# Reshaping a nanobody against an archaeal aspartate kinase

The surface this nanobody covers on an archaeal aspartate kinase combines short helical stretches with a neighboring strand and loops. It offers nonpolar side chains and exposed backbone, interspersed with charged groups.

Target sequence: MEAPKVKSSAAELTRRYIDRHPSIRDCISKDLINYSSLSRLIMKELGIKNEEAVLAASRRYAMKLAKTDAEGAIIDLFEQSRLELRTRICIVVAKNEWIVLKNLDDVVKKFLAEKSTMQVLQSTNAITVISEDKHLPDITKAIGGDHIITVKENLAEITVKSPPDIEETPGAFTYLMTMLSEQDINLVEAVSCYTDTIFIVSREDMMPAFDILSKVIEGRIIPNDSH

Starting nanobody: QVQLVETGGGLVQPGGSLRLSCTASGFTFSVYFMNWVRQAPGKGLEWLSGISPTSGYTYYADSVKGRFTISRDNAKNTLYLQMNSLQPDDTAVYFCARSLNPGSPDEMDYWGQGTQVTVSS

Modelled complex:
Amino acid sequence: MEAPKVKSSAAELTRRYIDRHPSIRDCISKDLINYSSLSRLIMKELGIKNEEAVLAASRRYAMKLAKTDAEGAIIDLFEQSRLELRTRICIVVAKNEWIVLKNLDDVVKKFLAEKSTMQVLQSTNAITVISEDKHLPDITKAIGGDHIITVKENLAEITVKSPPDIEETPGAFTYLMTMLSEQDINLVEAVSCYTDTIFIVSREDMMPAFDILSKVIEGRIIPNDSH
Amino acid sequence: QVQLVETGGGLVQPGGSLRLSCTASGFTFSVYFMNWVRQAPGKGLEWLSGISPTSGYTYYADSVKGRFTISRDNAKNTLYLQMNSLQPDDTAVYFCARSLNPGSPDEMDYWGQGTQVTVSS
């Protein structure tokens, strides 16, 4: 009789496998899983021989998941959120150089005085300016053409404005990203700023993206209450 | 090494049409506004039309609105001007020019050599 190897148990390996596969967890939470079939898949992929151990672990996982209402907390959060849509949005990507930020100073002051929105994002590789198309000349002139990497214009901005609870709600941002990616919506930019979640999409993707987010948040297009 | 080269000028009868092209090299074409400006014999520079970096917006002087159409193809680094309903007073040298702000010759830092357009019977 061979001594057993010192390894993670079949139960632990099963739990880790399901942890790594969000689609399987989603189907478990919706009671859509044939556990015999799932167990055989896990056994095959991980080289586990003990089907009874894998099956028991899978069912135990499902029972623990049923006691958790994390998706319900996300849904409650988004029921208290609202959408804003802005059109005619531009993005200017510039080299990450201090002179670019310095030269944008007067533009930032102007936009604050006009109450225009402007996002300036800095990474190690680039400075990204998001603003309205009408401001594109001011931004490009301030930065200078030799410092500009790319320009995009006529984009759409969709903002999910949430209550403060979003900062304490794990997975809220990921939930929105997943819903958009399942419909092949390409995000030009995605920014989380305090309680605002901001998505920039192409003009062609504007209405599909807004429709998806509306269904997630309110199940309907936002009522006409613009101010 | 910035170069702008206009082509497509020539002689055309009144009411006729021409399409001008401007091929750009030596810079990142897709981040600049592009413009058409003309100079009639004995006259100053007249800005005609401008287009934003990715064609989101087009701009026209009142004198050509409805008759001229500006466009660009960033994959070919080429600017275009479709000119319809040409009249003798459209006779001029036509220049393409780049800018970071459309609408005034003062805002243009590099110019092509120009192409002659003559509208005559």

Numbering runs sequentially along each chain, without an antibody scheme. All structures and binding outcomes here are computational estimates, not measurements. Each candidate is built on, and compared with, the best design so far: the incumbent.

## T54R and D109G

The binder's T54, in CDR2, hydrogen-bonds to target E153 through both backbone and side chain, while its D109, in CDR3, has no steady target contact. Computationally, the candidate carrying T54R and D109G binds far less favorably than the incumbent.

No reliable pose emerges, so contacts cannot explain the loss. Both replacements are dropped.

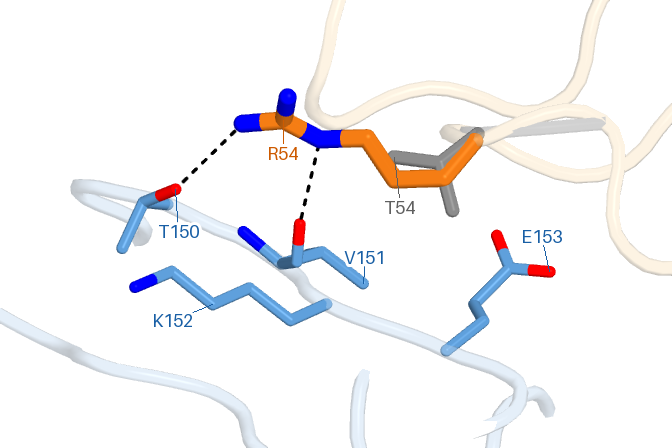
T54R beside target V151, K152 and E153, with the old side chain gray, the new one orange and the target blue. Here and below, any dashes link polar atoms that lie close in one sampled model; only those that persist from model to model count as bonds in the text.

## F33I and G56Y

The binder's F33, in CDR1, rests on target P137, and its G56, in CDR2, grazes target E153. With F33I and G56Y installed, the nanobody is predicted to be an inferior binder, and the incumbent stays.

Y56 reaches target N154, but I33 has no lasting contact. Losing the ring against proline may cost more than the tyrosine adds.

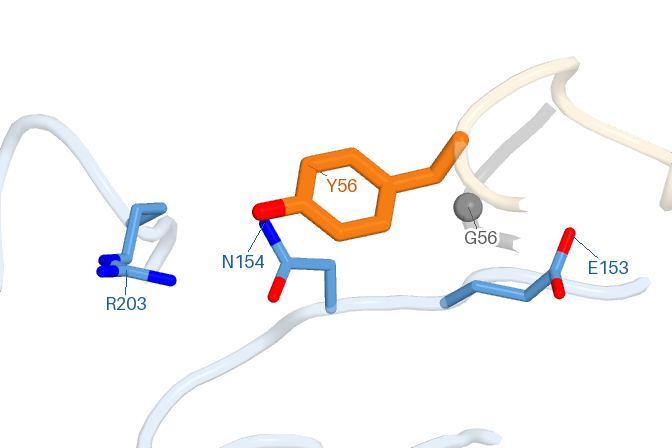
G56Y near target E153, N154 and R203.

## T54R and Y57F

T54R is now paired with Y57F, which alters a CDR2 tyrosine that touches and hydrogen-bonds to target D133. The predicted outcome for binding is essentially no change, so neither is kept.

R54 retains the backbone bond to target E153, F57 lies against target D133 and L136, and binder P102 meets target P137. Added packing may offset the lost hydrogen bonds. Arginine is tolerated here, casting suspicion on D109G in the earlier pairing.

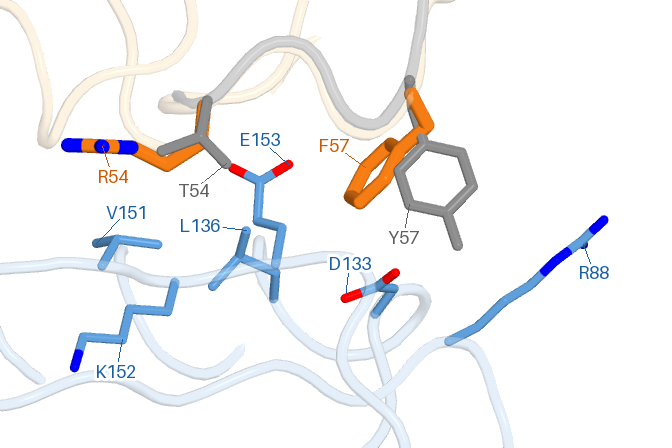
T54R and Y57F with target D133, L136 and E153.

## G56K and N101F

G56K puts a lysine where glycine skims target E153, and N101F enlarges a CDR3 residue touching target P137. The modelled interaction suffers badly, and the candidate is discarded.

Its placement on the target is uncertain. Crowding by either larger side chain is possible but unproven.

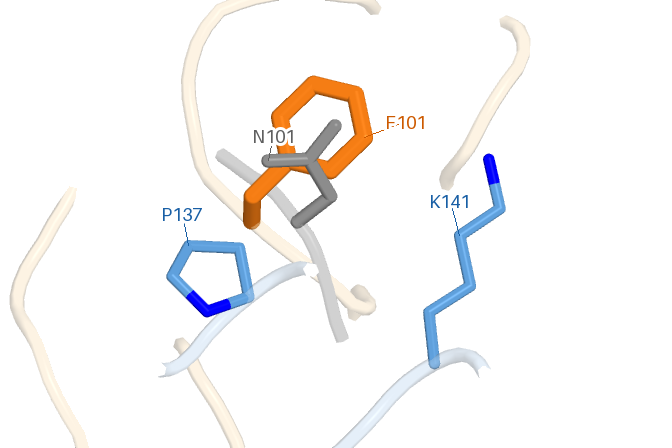
N101F laid onto the incumbent's pose, near target P137 and K141.

## V31K and N101Y

The binder's V31, in CDR1, nestles against target I148, T150 and V151, while its N101 meets target P137. In the calculations, the candidate carrying V31K and N101Y binds much less favorably, leaving the incumbent in place.

There is no dependable pose to inspect. A charge may suit valine's largely nonpolar patch poorly, or an aromatic ring may not fit at 101.

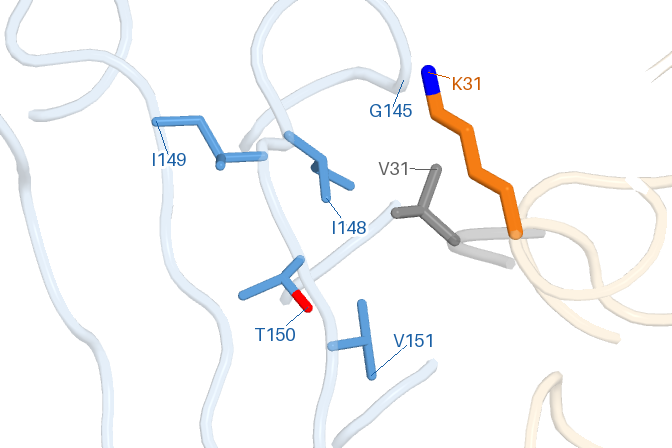
V31K beside target I148, T150 and V151.

## F33P and L100V

The binder's F33 covers target P137, and its L100, in CDR3, spans target T140, K141, G144 and G145. With F33P and L100V, the nanobody is expected to prove a far weaker binder, and both are rejected.

No convincing complex results. Proline could distort CDR1, and the shorter valine could fall short of leucine's partners.

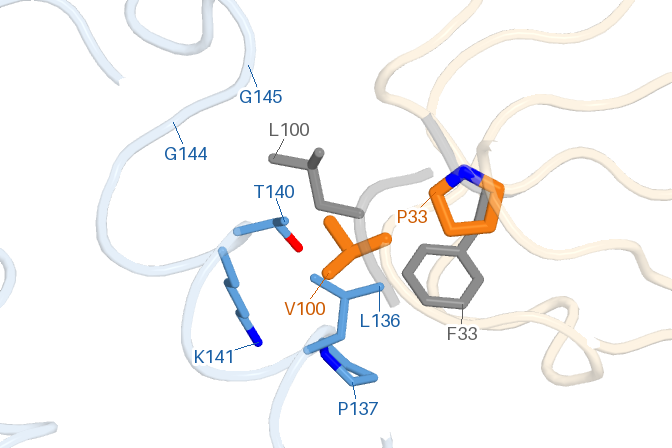
F33P and L100V with target P137, T140, K141 and G144.

## Y32W and L100N

Y32W enlarges a CDR1 ring resting on target G145, while L100N makes the residue spanning target T140, K141, G144 and G145 polar. The predicted result is improved binding, and this candidate becomes the incumbent.

W32 covers target G145 and D146. N100 makes a backbone hydrogen bond with target T140 and also bonds to the backbone of target G145. Elsewhere, binder R98 gains a salt bridge to target D146, and binder F33 and N101 reach target T140 and K141, respectively. An amide plausibly suits this exposed backbone, though neither replacement can be credited alone.

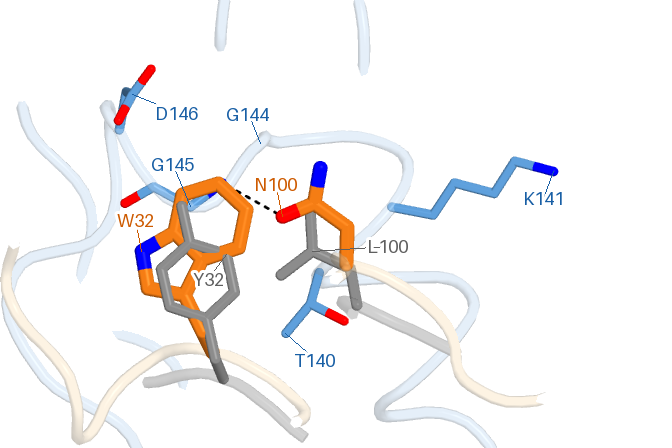
Y32W and L100N with target T140, K141, G145 and D146.

## V31W and F33L

V31W adds bulk against target I148, T150 and V151, and F33L removes a ring now touching target L136, P137 and T140. The computed interaction suffers severely, so the incumbent stands.

Without a trustworthy pose, the cause is unclear. Tryptophan may be too large, or leucine a poor substitute for a flat ring.

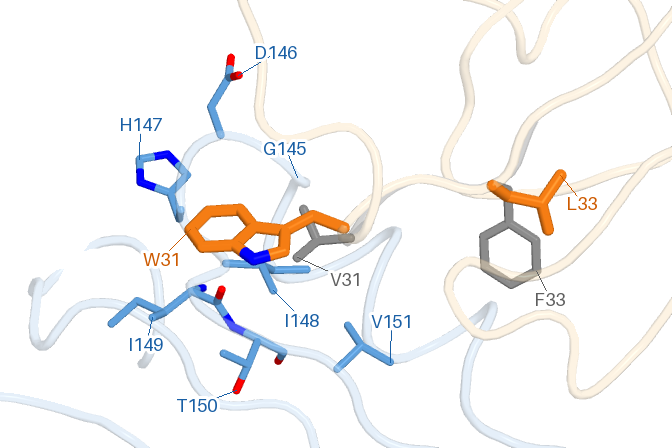
V31W and F33L laid onto the incumbent's pose, with target G145 through V151.

## T54A and N101G

The binder's T54 hydrogen-bonds to target E153, and its N101 leans on target K141. Computationally, the candidate carrying T54A and N101G binds more favorably and takes over as incumbent.

A54 keeps the backbone bond and sits against E153, while G101 only brushes target P137 and K141. The threonine hydroxyl appears dispensable. The contacts do not explain the gain, although glycine might let CDR3 relax.

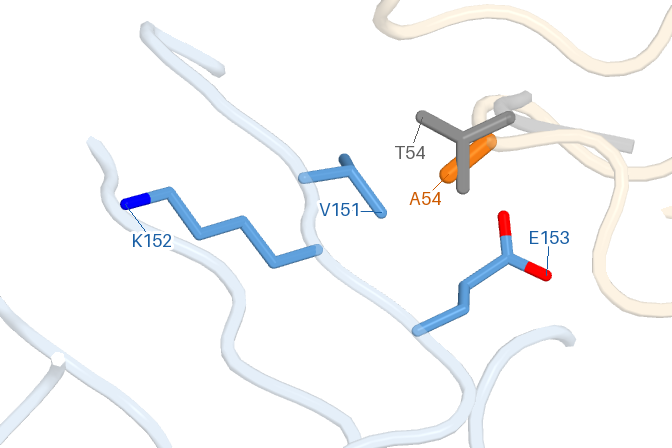
T54A beside target V151, K152 and E153.

## A54L and N100M

The binder's A54 adjoins target E153, and its N100 hydrogen-bonds to target T140 and G145. With A54L and N100M in place, the nanobody is predicted to be a markedly inferior binder. Neither is retained.

L54 adds contact with target V151 and K152. M100 keeps the backbone bond to T140 but loses the bond to G145. That polar link may matter more than extra packing, though leucine could also be responsible.

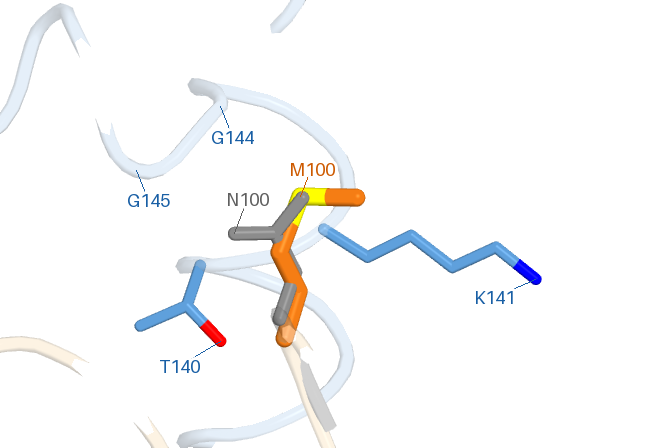
N100M with target T140, K141, G144 and G145.

## T28N and F33Y

Both replacements fall in CDR1: T28N, where threonine scarcely reaches target I149, and F33Y, where the ring contacts target L136, P137 and T140. The computed outcome is an improvement in binding, giving a new incumbent.

N28 hydrogen-bonds to the backbone of I149, while Y33 stays on P137 and T140. The added bond is a plausible cause, but the replacements are not tested separately.

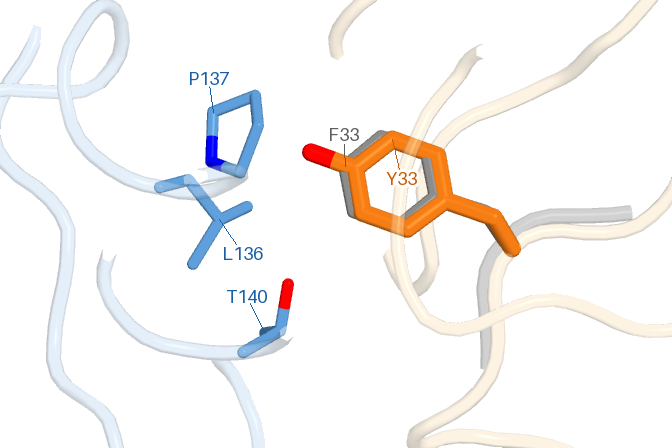
F33Y against target L136, P137 and T140.

## Y33H and S52N

Y33H shrinks the ring over target P137 and T140, and S52N lengthens a CDR2 side chain hydrogen-bonded to target E153. The predicted interaction suffers greatly, and the incumbent holds.

H33 touches P137 and bonds to T140. N52 still bonds to E153, and both it and binder P53 contact target L136. These contacts leave the decline unexplained, though burying more polar groups may be costly.

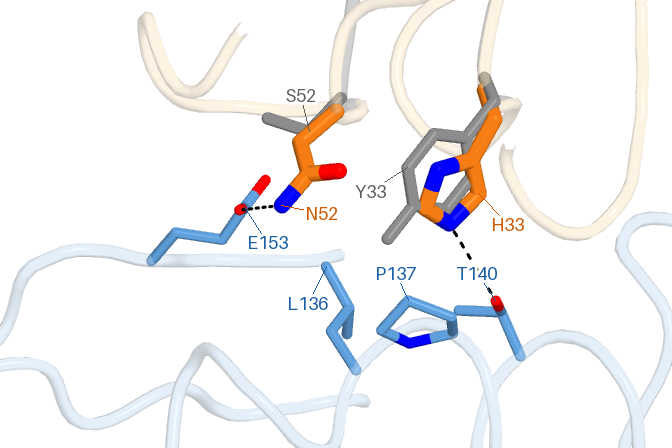
Y33H and S52N with target L136, P137, T140 and E153.

## V31L and Y57V

The binder's V31 fits against target I148, T150 and V151, and its Y57 bonds to target D133. As modelled, the candidate carrying V31L and Y57V binds far less favorably and is set aside.

L31 trades target V151 for I149, and V57 loses D133. The binder's N28 hydrogen bond and R98 salt bridge also vanish, suggesting a wider shift in the fit.

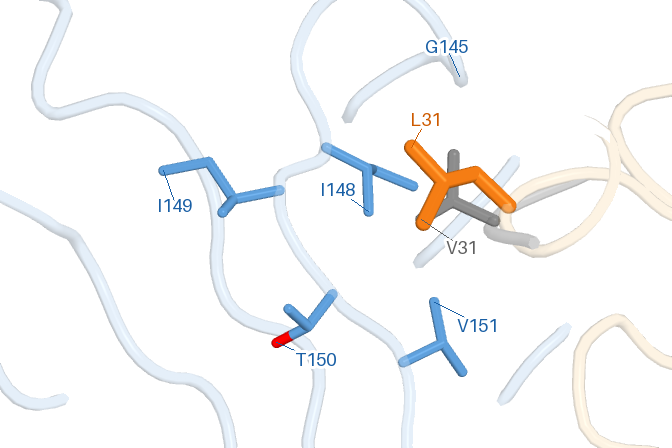
V31L beside target I148, I149, T150 and V151.

## Y33L and G101D

The binder's Y33 lies on target P137 and T140, while its G101 hardly meets target K141. With Y33L and G101D installed, the nanobody is expected to be a much poorer binder, and the incumbent remains.

L33 loses steady contact, and D101 forms no salt bridge with K141. Binder W32 loses target D146, and binder N100 gains packing on target T140 but loses G144 and G145. Either replacement could be unsettling the neighboring loops.

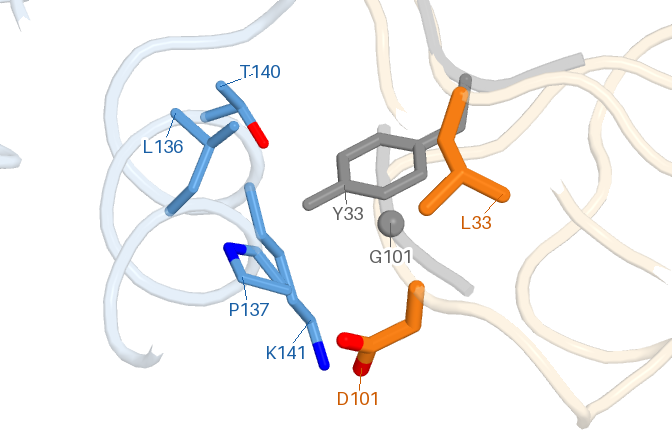
Y33L and G101D with target P137, T140 and K141.

## The design with T28N, Y32W, F33Y, T54A, L100N and N101G

The best design overall carries these six replacements. It has a confidently modelled interface and is predicted to bind far better than the starting nanobody.

Final sequence: QVQLVETGGGLVQPGGSLRLSCTASGFNFSVWYMNWVRQAPGKGLEWLSGISPASGYTYYADSVKGRFTISRDNAKNTLYLQMNSLQPDDTAVYFCARSNGPGSPDEMDYWGQGTQVTVSS

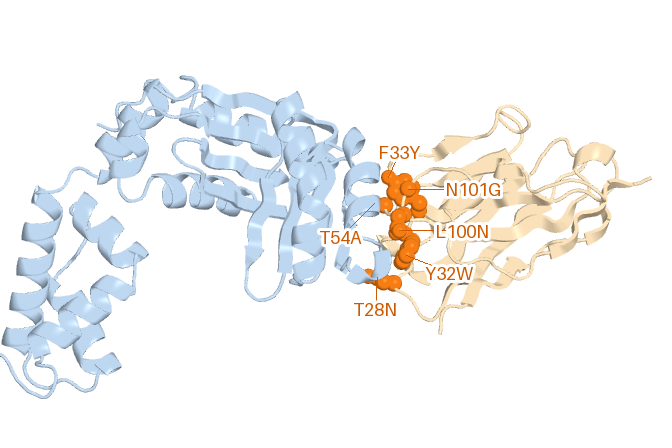
The final complex, with the target pale blue, the binder pale orange and the side chains changed from the start as orange spheres.

## What this target wants

In CDR1, the predictions favor a compact valine at 31 against target I148, T150 and V151, tryptophan at 32 over target G145 and D146, and a six-membered aromatic ring at 33 on target P137. They also favor asparagines at binder positions 28 and 100 that reach the target's backbone, and small residues at 54 and 101.

The preferred design pairs the target's charges too: binder S52 and the backbone at 54 and 56 bond to target E153, and binder Y57 to target D133. Binder R98 and E107 form salt bridges with target D146 and K141, respectively.

The predictions disfavor aliphatic residues or histidine at binder position 33, larger residues at 31, and aromatic or acidic ones at 101. Because every candidate changes two positions, these single-position preferences remain inferences.